# Side chain swaps in a minibinder for a DUF6794 protein

The target is a DUF6794 domain-containing protein from Methylococcaceae: MTEIWSALNREILQPPRKVDEAVDRLMLVMNNTERQSVASVEENELIEFHFCLGVAIRNAFGLHNPDSELLAACGTEIAPDDASVIIIKALWDRLQNEKLR

The starting binder has 94 residues: MSEAERALARLRRGEVSPSEAIAAARRHIAAMRELAGPSAAMYDEAGEHVLRRLRRLAANGQDEEFRRHFGRYLRVVIASERIQEIYVEPRRRQ

In silico complex, binder last:
């Protein structure tokens, strides 16, 4: 079964249903340097990640599906772009709290 | 090796000037803006934010902060590419 890692990766990356689960998934996939790169910016700089991390979140977590539970968890009738901003902010918040040790 | 990975390697070697970095960021933003499609107002705002920050740091002569900011941005681009590679099925390249 070791040759199923590609299929398992797709199943592990099945859309999380809640924002904190989405953050858990991002923490797992990003390495320490990449997490620190997000952690080290100010909140008003997070918009700069919309082109890259925001796109990846929308695609990987199925936010373009109107029936997405994660989309609904981010807000009522929220657009995928706005939902990915919420998730990036939640990731950044998690990383700030971990910096307090 | 992606363009972002090559840019980061060059940046670590001190081979990227602020003007080269700004030009590369502008090209990346334009490419991503095209992929965003017709509802892309947030892309326009985000792109302006990135370029304004880099231009300000360059104009102020803040070379260390410029390199740190650009390097951090590139690392997040690289992570984003990996996340999407996991999601997207391999293409017929071979």
């Amino acid at each position: 079964m070791t040759e199923i890692w590609s299929a398992l990766n797709r199943e592990i990356l099945q859309p999380p249903r809640k924002v904190d689960e989405a953050v858990d998934r991002l923490m797992l996939v990003m390495n320490n340097t990449e997490r620190q790169s997000v952690a080290s910016v100010e909140e008003n700089e997070l918009i700069e990640f919309h082109f890259c991390l925001g796109v990846a979140i929308r695609n990987a977590f199925g936010l373009h599906n109107p029936d997405s539970e994660l989309l609904a968890a981010c807000g009522t009738e929220i657009a995928p772009d706005d939902a990915s901003v919420i998730i990036i902010k939640a990731l950044w918040d998690r990383l700030q709290n971990e910096k307090l040790r | 090796m992606s363009e972002a990975e090559r840019a980061l390697a060059r940046l670590r070697r001190g081979e990227v000037s602020p003007s080269e970095a700004i030009a590369a960021a502008r090209r990346h933003i334009a490419a991503m803006r095209e992929l965003a499609g017709p509802s892309a107002a947030m892309y326009d705002e985000a792109g302006e934010h990135v370029l304004r920050r880099l231009r300000r740091l360059a104009a102020n002569g803040q070379d260390e902060e410029f390199r740190r900011h650009f390097g951090r941005y590139l690392r997040v681009v690289i992570a984003s590419e990996r996340i999407q590679e996991i999601y997207v099925e391999p293409r017929r390249r071979q």

The site is mostly helical. The target's Phe51, Cys52 and Val55 form a hydrophobic patch beside the acidic Glu45 and Glu48, while its Val29, Met30, Ala56 and Ala60 lie along the binder's fourth helix. Every structure and binding effect described here is a computed prediction, with nothing measured. Each candidate is made from, and compared with, the parent sequence, meaning the best design so far.

## Along the fourth helix

The binder's Ala79 rests against target Met30 and Glu34, while its Glu89 has no steady partner. Is the binder worse after swapping alanine 79 to glutamate and glutamate 89 to tryptophan? Yes, it is predicted to bind far worse. No reliable bound structure emerges. Placing an acid beside Glu34 may be to blame, but the two swaps cannot be separated.

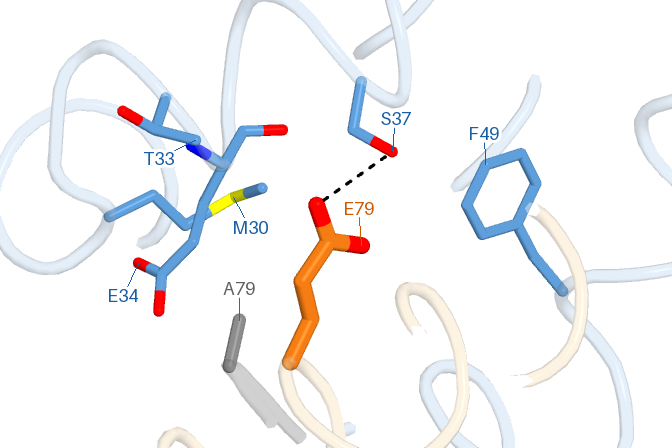
Alanine 79 to glutamate, with the old side chain gray, the new one orange, and target residues including Met30 and Glu34 blue. Here and below, any dashes link polar atoms that lie close in one sampled model; a bond that most other predictions lack is treated as absent in the text.

The binder's Ile83 touches target Val29 and Ala56. Does isoleucine 83 to arginine make a better binder? No, a far worse one in the prediction. The binder again cannot be placed with confidence, plausibly because this nonpolar spot cannot accommodate a long, charged side chain.

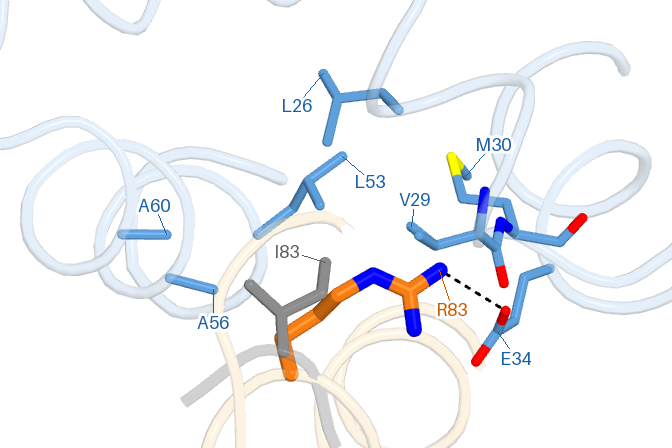
Isoleucine 83 to arginine, near target Val29, Leu53 and Ala56.

## Around the target's Phe51

On the binder's third helix, Tyr43 touches target His50, Phe51 and Val55 and hydrogen-bonds to Arg58. With tyrosine 43 to valine, would the binder hold on more firmly? Yes, the modelled grip is firmer, and this becomes the parent sequence. Val43 touches only Phe51, and binder Met42 and Val76 lose touch with target Ile47 and Cys52, respectively. The contacts do not explain the gain.

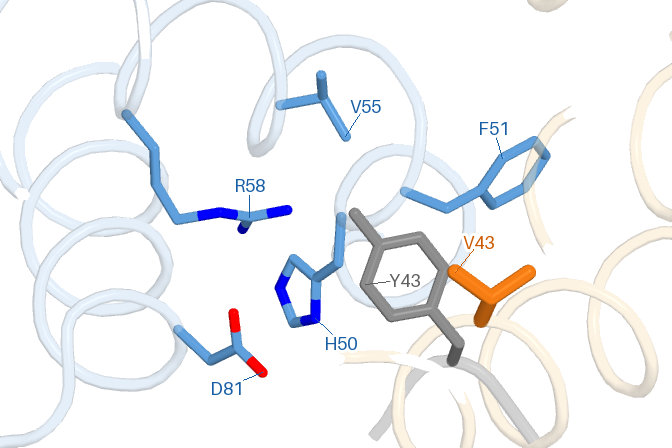
Tyrosine 43 to valine, near target His50, Phe51, Val55 and Arg58.

Met32, on the binder's second helix, lies against target Phe51 and Val55. Is methionine 32 to phenylalanine worth keeping? Yes, predicted binding improves greatly, and the swap is carried forward. Phe32 keeps both partners and adds Cys52, suggesting that a rigid ring fills this patch better than a flexible chain. Nearby, the binder's Leu35 backbone and Ser39 gain hydrogen bonds to target Asn59 and Arg58, and its Pro38 meets His64, though some packing on target Ile47 is lost.

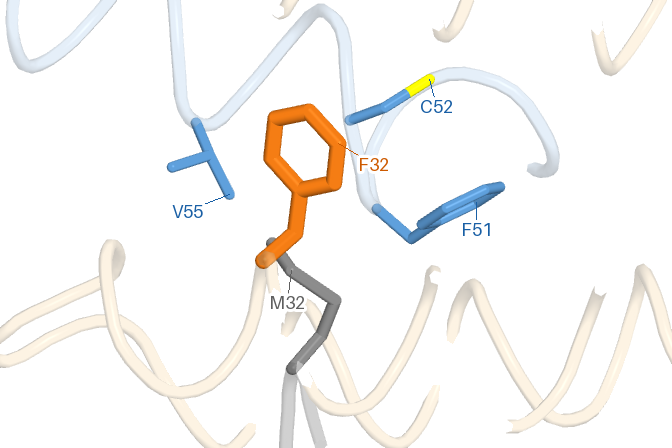
Methionine 32 to phenylalanine, near target Phe51, Cys52 and Val55.

## Toward the binder's C-terminus

The binder's Gln84 touches target Ala56 and hydrogen-bonds to Asn59. Is binding worse after glutamine 84 to isoleucine? No, it is predicted to be about the same. Ile84 keeps the Ala56 contact without the hydrogen bond, which therefore seems dispensable. The parent sequence stays, as it does after any tie.

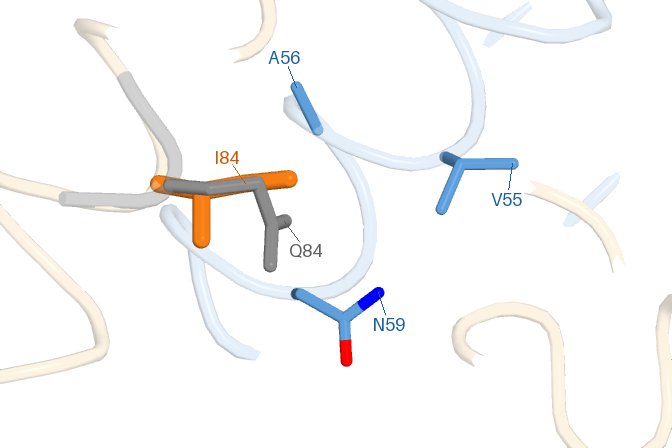
Glutamine 84 to isoleucine, near target Val55, Ala56 and Asn59.

The binder's Glu89 makes no lasting contact with the target. Does glutamate 89 to methionine improve the binder? No, computed binding is much the same. Methionine finds no steady partner either.

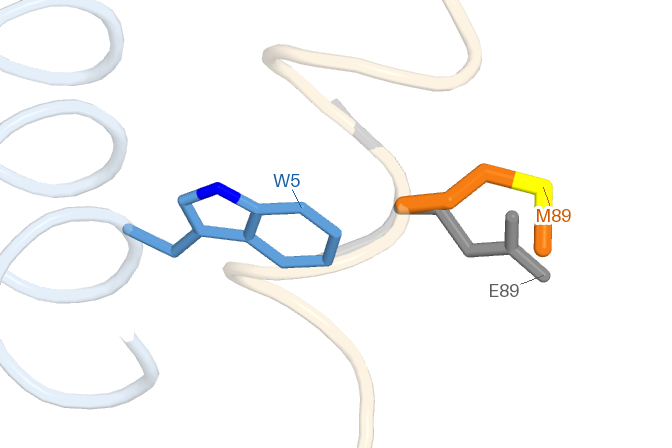
Glutamate 89 to methionine, shown with target Trp5.

## The target helix from Glu48 to Ala56

Val50, on the binder's third helix, sits against target Glu48 and Phe51. Would valine 50 to arginine tighten the hold? No, the predicted hold is weaker. Arg50 forms a salt bridge with Glu48 but gives up Phe51, and a hydrogen bond from binder Tyr87 to target Arg25 disappears. The charge pair probably cannot repay the lost hydrophobic packing.

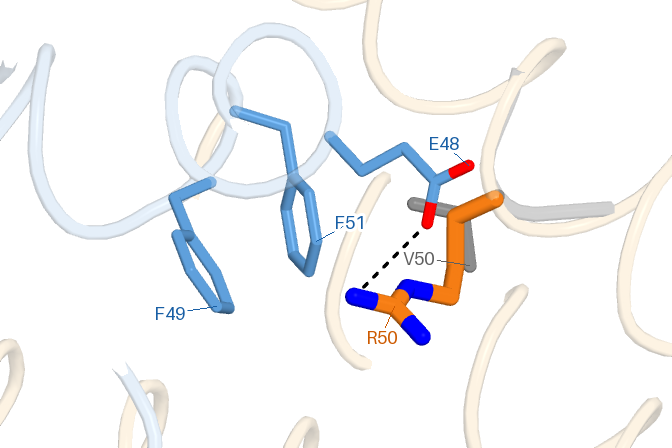
Valine 50 to arginine, near target Glu48, Phe49 and Phe51.

The binder's Ser80 touches target Cys52 and hydrogen-bonds to the Leu53 backbone. Is serine 80 to valine worth adopting? No, modelled binding declines. Val80 touches Cys52, Leu53 and Ala56 but has no hydroxyl for that bond. Its bulk may also disturb its neighbours: binder Val76 loses Cys52 and Leu53, and binder Gln84 loses its bond to Asn59.

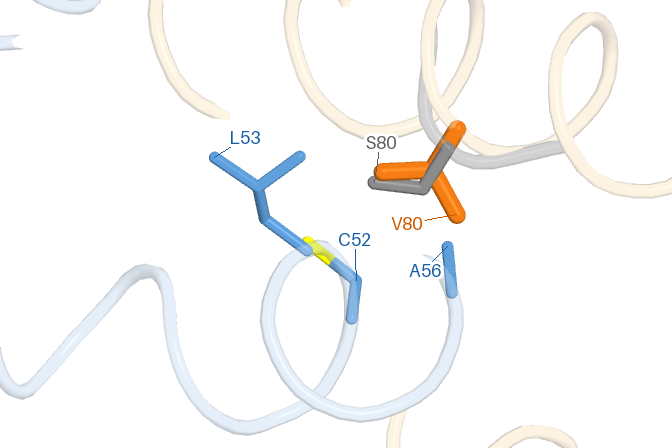
Serine 80 to valine, near target Cys52, Leu53 and Ala56.

The parent sequence still has Val50 against target Glu48 and Phe51. Is the binder worse after valine 50 to lysine? Yes, it is expected to bind worse. Like arginine, lysine pairs with Glu48 and loses Phe51, strengthening the case for a nonpolar side chain here.

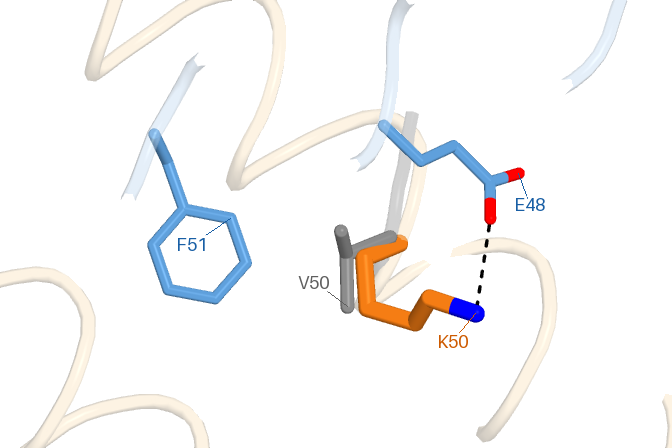
Valine 50 to lysine, near target Glu48 and Phe51.

## The polar edge near the target's Ser37

The binder's Arg75 lies along target Thr33 and Glu34. Does arginine 75 to lysine make a better binder? No, the prediction hardly moves. Lysine keeps the same partners, as might be expected of another long, positive side chain.

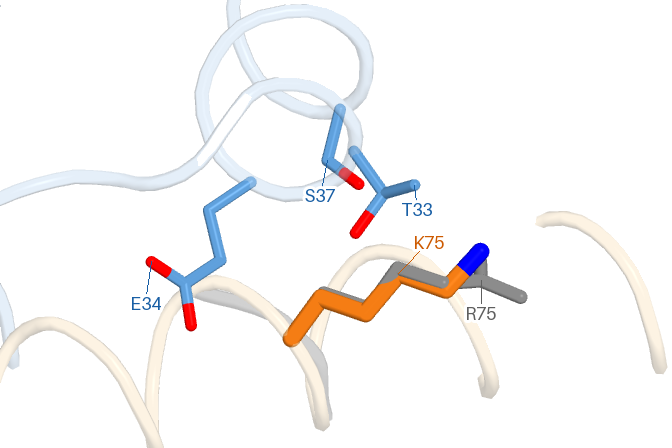
Arginine 75 to lysine, near target Thr33, Glu34 and Ser37.

A turn away, the binder's Arg72 touches target Ser37. Would arginine 72 to glutamine give a firmer grip? No, the computed grip is about as firm as before. Gln72 keeps Ser37 and adds a hydrogen bond to target Ser40, perhaps worth little where water can compete.

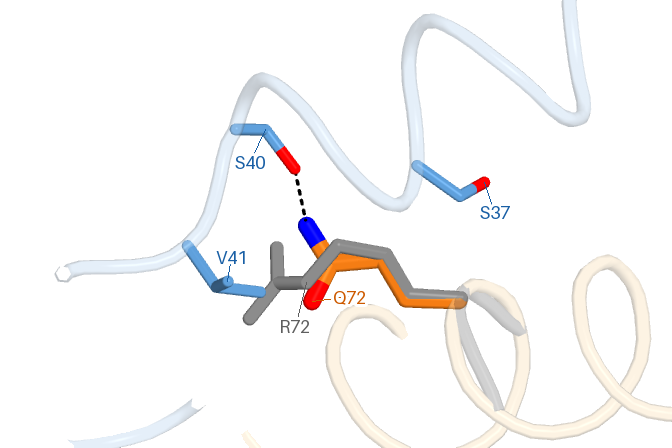
Arginine 72 to glutamine, near target Ser37, Ser40 and Val41.

## Around the target's Ala60 and Phe61

The binder's Tyr87 touches target Arg25, Ala60 and Phe61 and hydrogen-bonds to Arg25, while its Gln84 meets Ala56 and Asn59. Are glutamine 84 to methionine and tyrosine 87 to isoleucine worth keeping together? Not especially, as predicted binding barely changes. Met84 retains only Ala56, and Ile87 only Ala60. A new contact between binder Ile83 and target Leu26 may offset the losses.

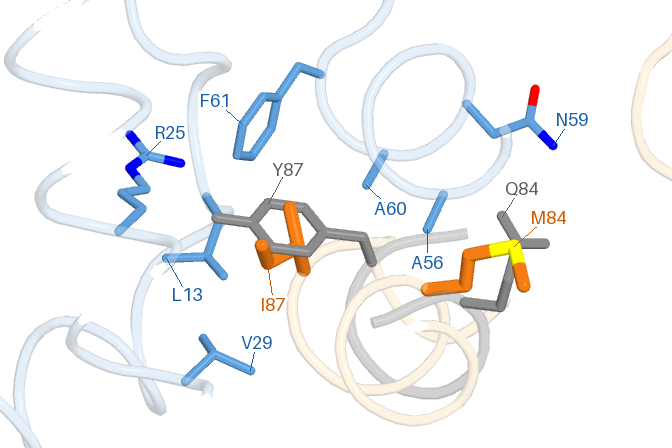
Tyrosine 87 to isoleucine and glutamine 84 to methionine, near target Arg25, Ala56, Asn59 and Ala60.

The binder's Tyr73 leans on target Phe51, and its Tyr87 still meets Arg25, Ala60 and Phe61. Is binding worse after tyrosine 73 to isoleucine and tyrosine 87 to tryptophan? No, it is predicted to be better, and both swaps enter the parent sequence. Ile73 reaches target Phe49 as well as Phe51. Trp87 drops the hydrogen bond but keeps its neighbours and adds target Ile12 and Val29. Broader hydrophobic coverage is a likely reason, though neither swap can be credited alone.

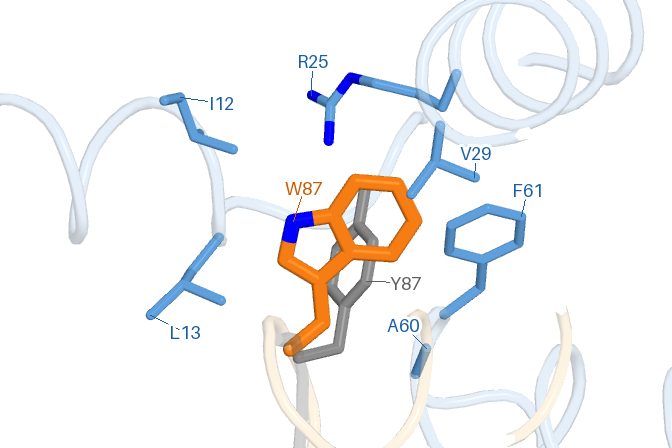
Tyrosine 87 to tryptophan, near target Ile12, Arg25, Val29, Ala60 and Phe61.

## The polar edge and the acidic pair

In this parent sequence, Arg75 touches target Thr33 and Glu34 and hydrogen-bonds to Ser37. Does arginine 75 to threonine improve the binder? No, modelled binding is about the same. Thr75 rests against those same residues, suggesting that neither length nor charge is essential here.

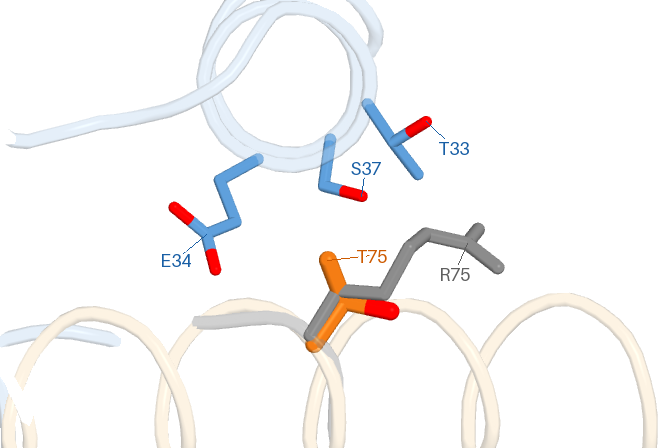
Arginine 75 to threonine, near target Thr33, Glu34 and Ser37.

His69, on the binder's fourth helix, hydrogen-bonds to target Glu48. Would the binder hold more firmly with histidine 69 to arginine? No, it is expected to hold about as firmly. Arg69 forms a salt bridge with target Glu45 instead, apparently an even trade.

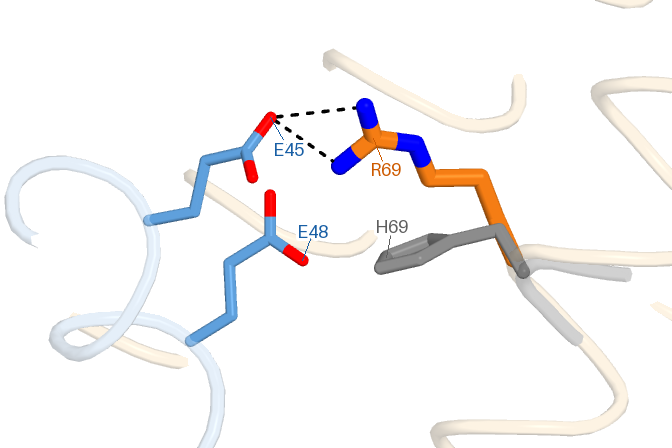
Histidine 69 to arginine, near target Glu45 and Glu48.

On the binder's third helix, Ala46 touches target Glu48, His50 and Phe51, and Arg53 forms salt bridges with Glu45 and Glu48. Are alanine 46 to tyrosine and arginine 53 to glutamine worth adopting? Not especially, since computed binding changes little. Tyr46 lies against target Ile47, His50 and Phe51, while Gln53 simply touches Glu48. The ring may compensate for the lost salt bridges, or neither swap may matter much.

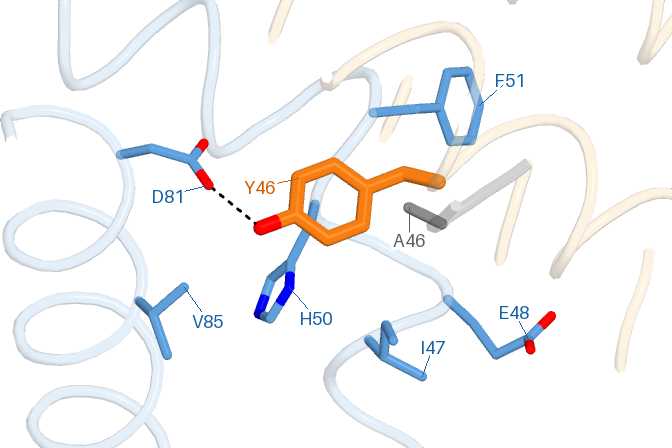
Alanine 46 to tyrosine, near target Ile47, His50 and Phe51.

## The whole interface

The best design combines tyrosine 43 to valine, methionine 32 to phenylalanine, tyrosine 73 to isoleucine and tyrosine 87 to tryptophan. It is predicted to bind far better than the start, with a confidently modelled interface.

Its sequence is: MSEAERALARLRRGEVSPSEAIAAARRHIAAFRELAGPSAAMVDEAGEHVLRRLRRLAANGQDEEFRRHFGRILRVVIASERIQEIWVEPRRRQ

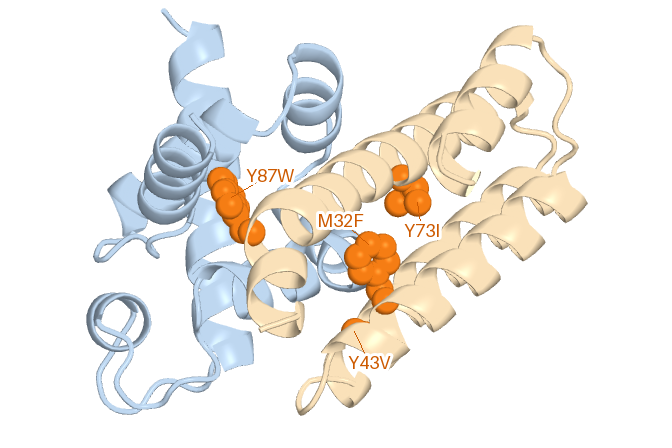
The final complex, with the target pale blue, the binder pale orange and the side chains that differ from the start as orange spheres.

The predictions favor hydrophobic coverage around the target's Phe51, with an aromatic ring at binder position 32 and compact valines at 43 and 50. On the fourth helix, they favor Ile73 and Trp87 as a pair, a nonpolar Ile83, and a small Ser80 that can hydrogen-bond to the target backbone. Keeping position 79 small looks prudent, though that evidence comes from a double swap.

Binder positions 69, 72, 75, 84 and 89 tolerate the single swaps tried, with no predicted gain. The changes to avoid are arginine at 83, valine at 80, Glu79 combined with Trp89, and a positive charge at 50, even when it offers a salt bridge.